Recognition of an acidic surface on an SMI1/KNR4 family protein

The site on this SMI1/KNR4 family protein from Gammaproteobacteria consisted largely of loops rich in aspartate and glutamate. Such a surface poses a chemical problem: its carboxylates and exposed backbone are well solvated, and a binder must compensate for the water it displaces. The starting binder was a helical, lysine-rich protein of 64 residues.

Target sequence: MRELAELGIYYQNCVIERPIPSLDEIAEFQARQGVTLPADYLQFLRTVNGGAPTLNFFENDEAAFAIEAFHYLALENDPDDSYSIAVASEWPCEELGRKVIAIAGDGSGDQLIIDPSLGPEVRLWRHDDGSEPEILAPSFEALLAGLKPDPEEDE

Starting binder: MLSKKKIYLRKYRESKKANKYIDELVKKLGKKKKNIDEIIRLTFEKFPYSEYFEKKIIKILKKA

Backbone model:
């Protein structure tokens, strides 16, 4: 597993440091959502629950995504806080007509999701074009391993 | 540009600029519900309309 300190997780503005969920809270969350999430993603949440990564950029041959923030897991959610997993997932679930879990956003409305009905792959959900989410990374661990600095920092 | 990734990066850069501008407006005008309409107006004078950003401005200031 990549050293999570290398990601340079930070908090600012609406991205607030959240308590690390217990194993019981993770189990309860999965039960409430009706899903079983990949073990590597759950392990991450036990170490870093939300936050903005300094190493924020992932790409493969076909697509790219720049993470503004990883979403956080909580059992009690402010319905207006789109940085929580539960709240952030509402939009892609509605558009896709099936249960998916939104794990990160890019600050423009696009999100990374996991679709537990299909497998552990991290997929791109684009908020504005109605396309099926495409695979970005084969797993959450692969996503983390491939994160690199934002290619364009100035402006 | 032809590249799908280049199109995404351009969109991403613009969204970063818009987010930064919104944050600056909130700081200067105040995080108050009465400023929602003005911040929306100023944002979309400078950036293309986006339902995502309109909702975001409303959500940020609704908690004031």
């Amino acid at each position: 597993m990549r050293e999570l300190a290398e990601l340079g997780i930070y908090y600012q503005n609406c991205v607030i440091e959240r308590p690390i969920p217990s194993l019981d809270e993770i189990a309860e969350f999965q039960a409430r959502q009706g899903v079983t999430l990949p073990a590597d993603y759950l392990q991450f949440l036990r170490t870093v629950n939300g936050g903005a990564p300094t190493l924020n950029f992932f790409e493969n041959d076909e697509a790219a995504f720049a993470i503004e923030a990883f979403h956080y897991l909580a059992l009690e959610n402010d319905p207006d806080d789109s940085y929580s997993i539960a709240v952030a997932s509402e939009w892609p679930c509605e558009e896709l007509g099936r249960k998916v879990i939104a794990i990160a956003g890019d600050g423009s409305g696009d999100q990374l999701i996991i679709d537990p009905s299909l497998g552990p792959e991290v997929r791109l959900w684009r908020h504005d074009d109605g396309s099926e989410p495409e695979i970005l990374a084969p797993s959450f661990e692969a996503l983390l391993a491939g994160l690199k600095p934002d290619p364009e920092e100035d402006e | 540009m032809l590249s799908k990734k280049k199109i995404y990066l351009r969109k991403y850069r613009e969204s970063k600029k818009a987010n930064k501008y919104i944050d600056e407006l909130v700081k200067k005008l105040g995080k108050k519900k009465k400023n929602i309409d003005e911040i929306i107006r100023l944002t979309f004078e400078k950036f293309p309309y986006s339902e995502y950003f309109e909702k975001k401005i409303i959500k940020i200031l609704k908690k004031a």

All structures and binding outcomes were computed, and none was checked by experiment. Every mutation was made in the binder, and each variant was compared with the working design, the best found up to that point.

1. The verdict on Lys5→Glu with Lys11→Ile was far poorer predicted binding. In the binder's first helix, Lys5 had formed a salt bridge to target Glu59 and a hydrogen bond to the target's Asn60 backbone, while Lys11 had paired with target Asp110 and Asp128. The variant could not be placed reliably on the target. Reversing one positive charge and removing another plausibly undermined the attraction.

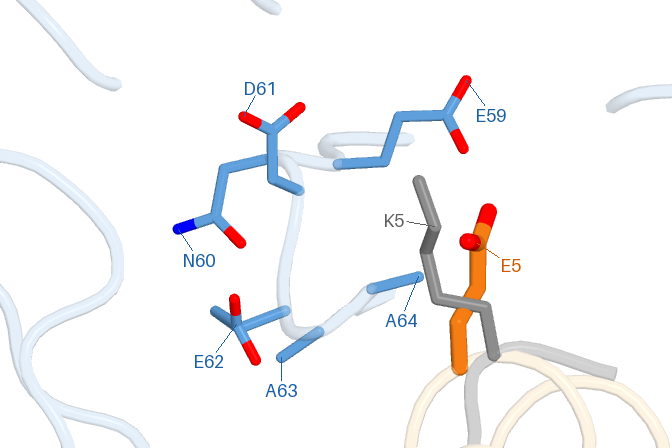
Lys5→Glu near target residues Glu59 to Ala64, with the old side chain gray, the new one orange and the target blue. These views use one predicted model apiece and draw its polar contacts as dashes; a bond that most other predictions lack is treated as absent in the text.

2. With Lys5→His and Lys11→Asn, affinity was expected to stay about the same. His5 lost the salt bridge but lay against target Glu59, Ala63 and Ala64 and kept the backbone hydrogen bond. Asn11 found no lasting partner. New contacts near the binder's amino terminus may have offset the losses.

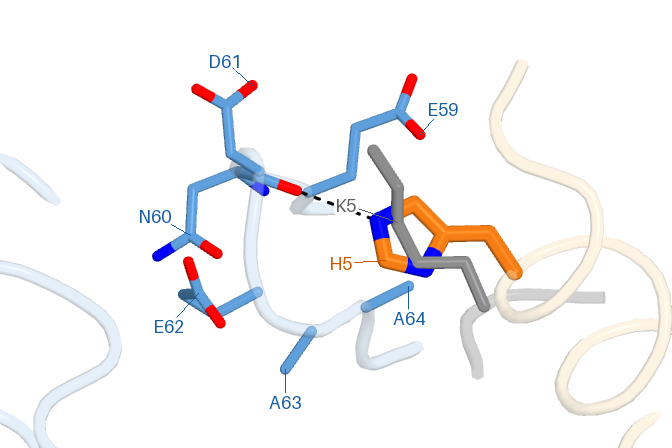
Lys5→His beside target Glu59, Asn60, Ala63 and Ala64.

3. The effect of Lys4→Trp with Lys17→Gln was that predicted binding became neither stronger nor weaker. Position 4 exchanged a salt bridge to target Glu134 for contact along target Asp61 to Ala64, while binder Lys5 lost part of its hold on that loop. Position 17 stayed free of the target. Aromatic packing apparently made up for the lost interactions.

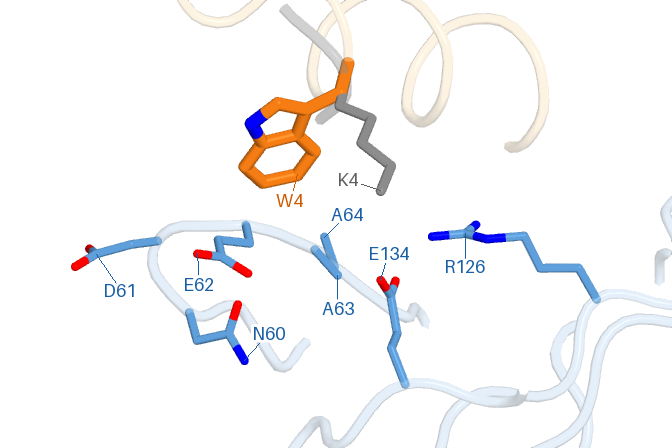
Lys4→Trp with target Asp61 to Ala64 and Glu134.

4. Judged against the working design, Lys5→Glu with Asn19→Gly greatly diminished predicted binding. Asn19, farther along the first helix, had hydrogen-bonded to the backbone of target Gly107. Again no dependable complex emerged. Glycine could not replace that side-chain bond and tends to destabilize helices, which may have compounded the charge reversal.

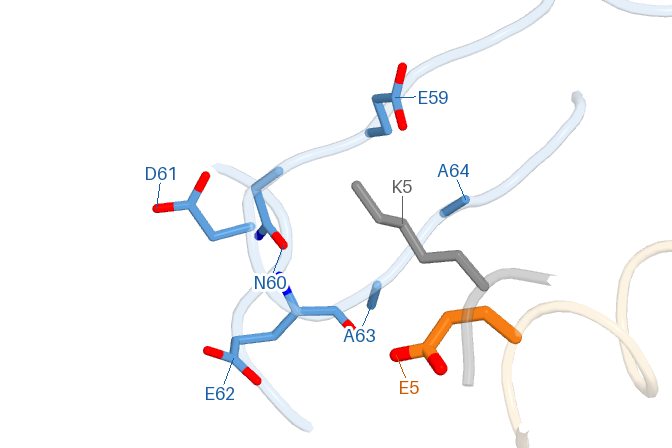
Lys5→Glu near target Glu59 to Ala64, with the variant laid onto the earlier design's pose.

5. For Tyr8→Met, the computed result was poorer binding. Tyr8 had rested against target Ala64 and Phe65 and hydrogen-bonded to target Asp106 and the Ala66 backbone. Methionine touched target Ala63, Ala64 and Leu124 but made neither bond, suggesting that nonpolar contact alone was insufficient here.

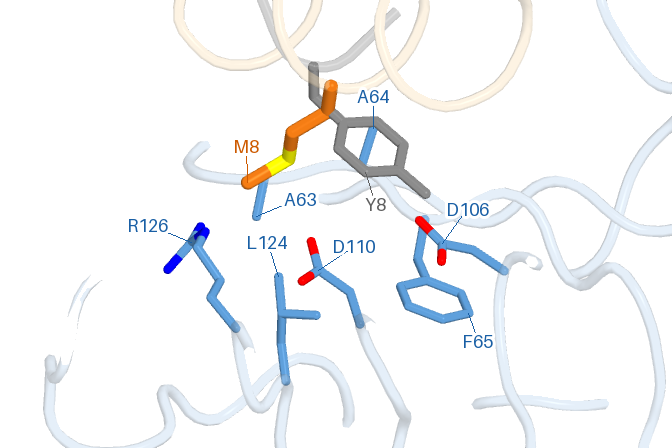
Tyr8→Met among target Ala63, Ala64, Phe65, Asp106 and Leu124.

6. With Lys5→Glu alone, affinity was predicted to decrease. Glu5 still touched target Ala64, but it lost the backbone hydrogen bond and put a negative charge close to target Glu59, probably turning attraction into repulsion. The penalty was smaller than in variants 1 and 4, implying that their accompanying mutations had added to the damage.

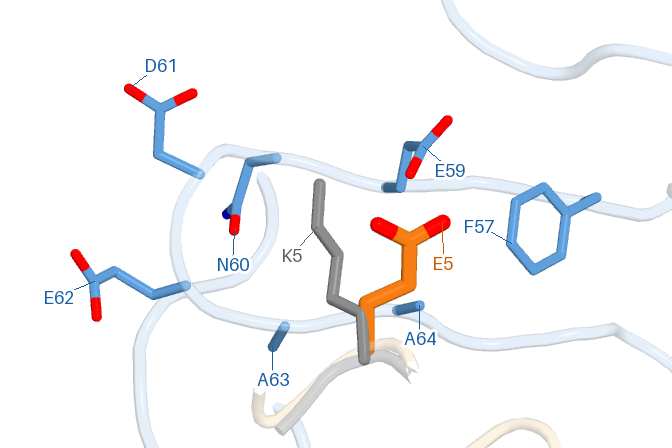
Lys5→Glu beside target Glu59, Asn60 and Ala64.

7. The effect of Lys4→Met with Lys11→Tyr was to weaken predicted binding. Met4 only grazed target Glu62. Tyr11 contacted and hydrogen-bonded to target Ser108, which binder Ser15 no longer touched. These interactions seemed a poor exchange for the salt bridges of both lysines.

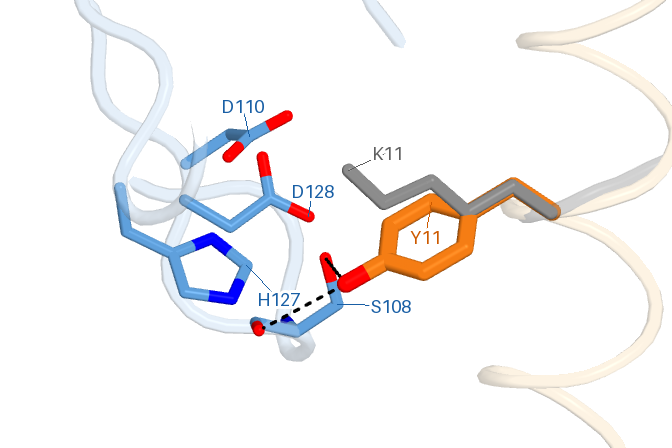
Lys11→Tyr near target Ser108, Asp110 and Asp128.

8. Relative to the working design, Ser3→Thr with Asp23→Glu left modelled binding essentially unchanged. Neither residue at position 3, in the opening loop, engaged the target steadily. Glu23 preserved the hydrogen bond from the first helix to target Asn13, so the longer carboxylate appeared to serve equally well.

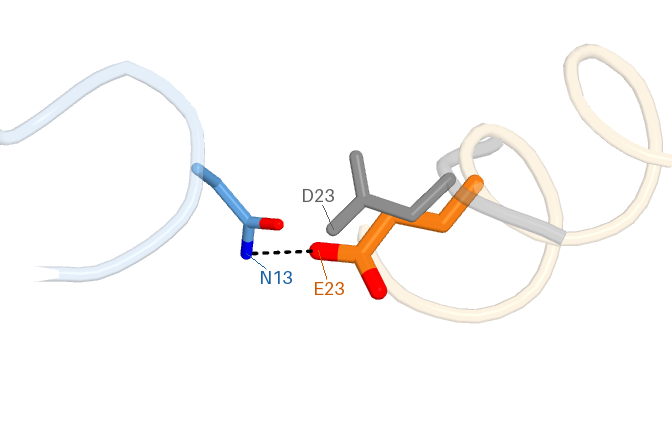
Asp23→Glu opposite target Asn13.

9. The prediction for Lys4→Gln with Lys11→Asn was poorer binding. Neither amide kept a persistent target contact, and the salt bridges to target Glu134, Asp110 and Asp128 disappeared. Since variant 2 had tolerated Asn11, the cost may have come from Gln4 or from losing both lysines together.

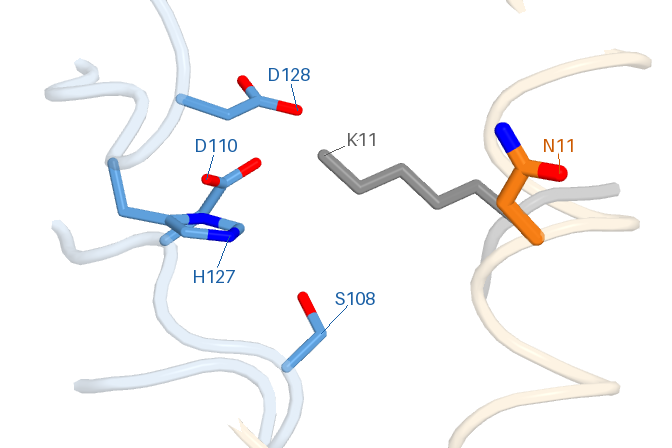
Lys11→Asn near target Ser108, Asp110 and Asp128.

10. After Tyr52→Gln and Lys59→Asn, both in the third helix, computed affinity held roughly steady. Tyr52 had covered target Trp91 and Gly107 to Gly109, whereas glutamine reached only Ser108. Position 59 traded a glancing contact with target Asp80 for one with Cys14. The binder also shifted, losing its Lys11 salt bridges but pairing Lys4 with target Asp129, so rearrangement may have masked the loss of the ring.

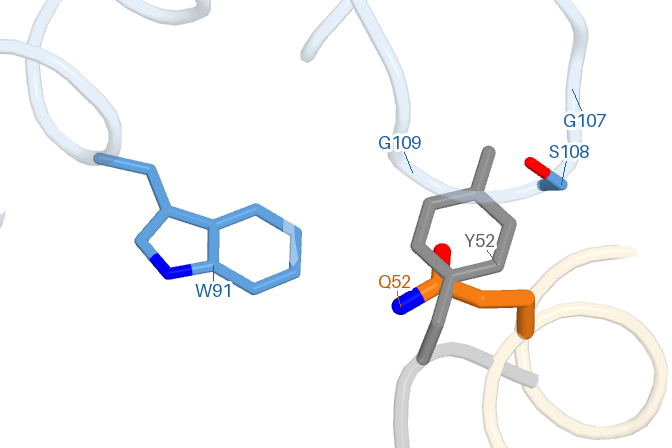
Tyr52→Gln with target Trp91 and Gly107 to Gly109.

11. The effect of Tyr8→Phe was weaker predicted binding. Without the hydroxyl, the ring lay against target Ala63 and Arg126, and the hydrogen bonds to target Ala66 and Asp106 were gone. Together with Met8, this suggested that tyrosine's polar tip secured the side chain in its site.

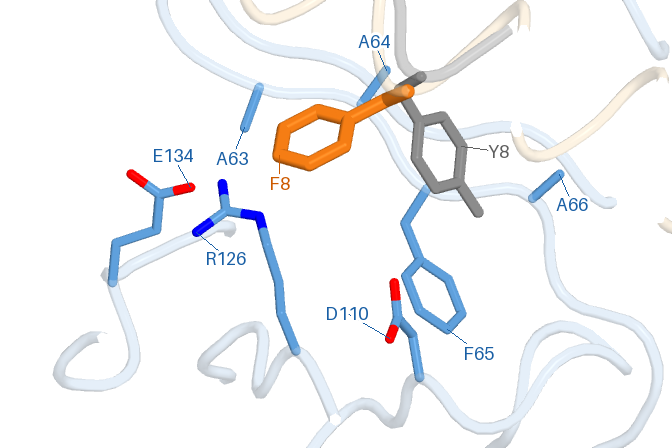
Tyr8→Phe among target Ala63 to Ala66 and Arg126.

12. Compared with the working design, Lys5→Met with Leu9→Phe reduced modelled binding. Met5 lay along target Glu59, Ala63 and Ala64 without lysine's salt bridge or hydrogen bond. Phe9 retained leucine's contact with target Phe57 and added Pro151, but binder Tyr12 lost its bond to target Asn56. Either the missing polar group or the bulkier ring could have been responsible.

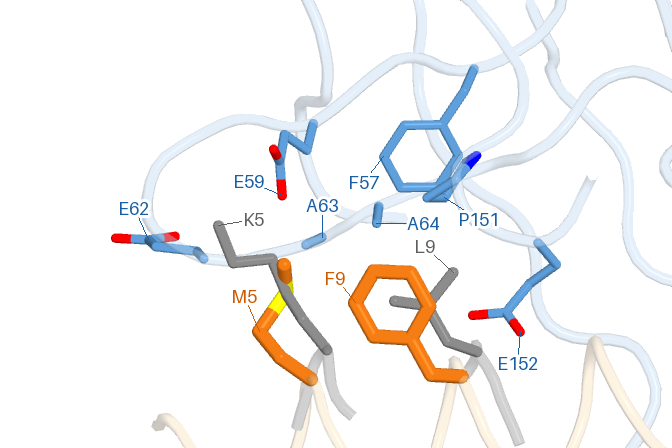
Lys5→Met and Leu9→Phe near target Phe57, Glu59, Ala63, Ala64 and Pro151.

13. The outcome for Ile60→Arg was improved predicted binding, and this variant became the working design. Arginine, in the third helix, touched target Cys14 as isoleucine had, and binder Asp23 gained packing against target Asn13. No new salt bridge appeared, so any electrostatic benefit was presumably a longer-range attraction to the acidic target.

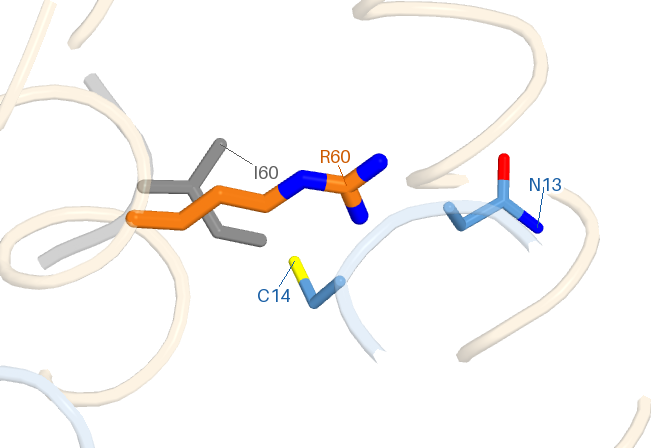
Ile60→Arg beside target Asn13 and Cys14.

14. With Arg10→Glu, affinity was expected to fall. Neither side chain at this first-helix position held a steady target contact, and the binder even gained contacts elsewhere. Direct interactions therefore did not explain the decline, although a less positive net charge might have.

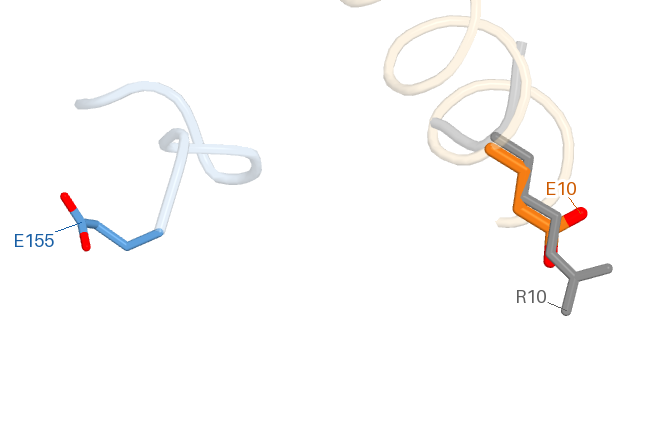
Arg10→Glu shown with target Glu155.

15. The effect of Asp23→Tyr was that modelled binding grew weaker. The ring lay against target Asn13 and Cys14 but gave up the hydrogen bond to Asn13 that aspartate and glutamate had both made. Binder Tyr52 also lost contact with target Gly107 to Gly109, suggesting that the added bulk disturbed the wider fit.

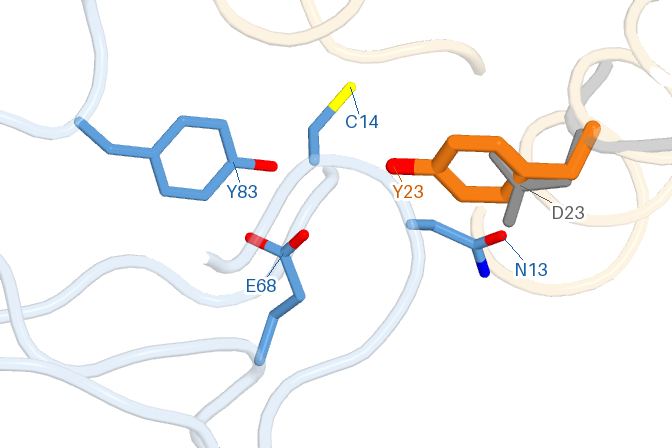
Asp23→Tyr near target Asn13, Cys14, Glu68 and Tyr83.

16. Set against the working design, Phe53→Leu improved predicted binding, and it was carried forward alongside Arg60. Both side chains at this third-helix position merely brushed target Gly107. The contacts offered no explanation, though leucine may have suited the binder's own packing better.

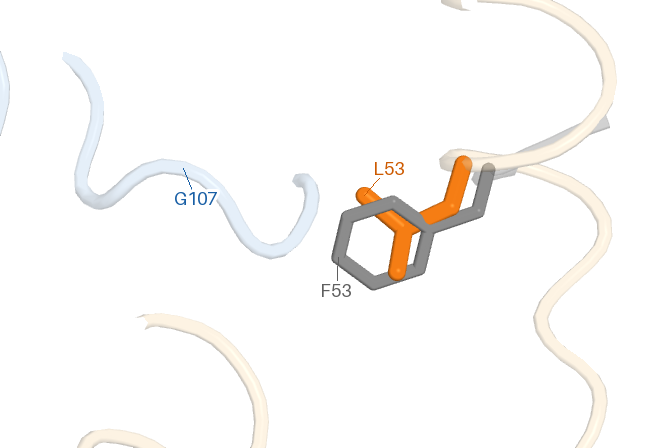
Phe53→Leu near target Gly107.

17. The computed result of Ser15→Ala with Ala64→Asn was improved binding, and both mutations were kept. Ala15 still rested against target Ser108, although serine's hydrogen bond to the target's Gly107 backbone was lost. The binder's terminal residue 64 had no stable target contact before or after. Alanine may have stabilized the first helix, but neither mutation was tested alone.

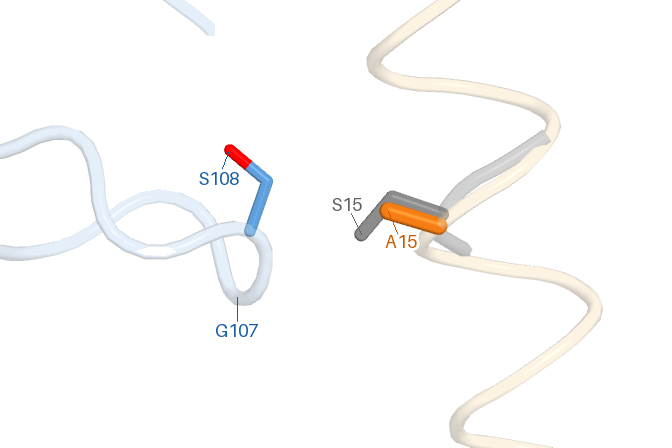
Ser15→Ala beside target Gly107 and Ser108.

Variant 17 was the best design overall, combining Ser15→Ala, Phe53→Leu, Ile60→Arg and Ala64→Asn. Its predicted binding was far better than that of the starting binder, and its interface was modelled with confidence.

Final binder: MLSKKKIYLRKYREAKKANKYIDELVKKLGKKKKNIDEIIRLTFEKFPYSEYLEKKIIKRLKKN

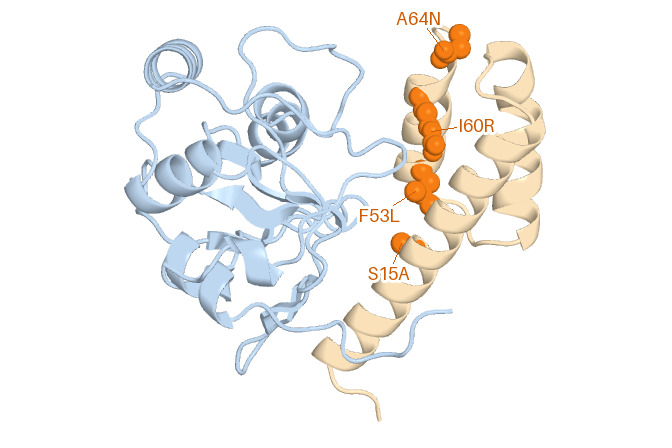
The whole final complex, with the target pale blue, the binder pale orange and side chains that differ from the start as orange spheres.

The predictions favored a positively charged binder with well-placed hydrogen bonds. On the first helix, the clearest preferences were tyrosine at position 8, bonded to target Ala66 and Asp106, and lysine at position 5, facing target Glu59, where histidine was tolerated in one combination. Aspartate or glutamate at position 23 suited target Asn13. The final interface also used Leu9 against target Phe57, Tyr12 at target Asn56, a small Ala15 against target Ser108 and Asn19 at target Gly107.

On the third helix, the predictions favored Leu53 and Arg60. Tyr52 covered target Trp91, though it appeared replaceable, while binder Lys56, Lys62 and terminal-loop Lys63 supplied charge opposite target Glu68, Asp78 and Asp80. The changes to avoid were glutamate at binder position 5 or 10, loss of the Tyr8 hydroxyl, tyrosine at position 23, and removal of Lys4 and Lys11 together, even though neither lysine kept its salt bridges in the final model.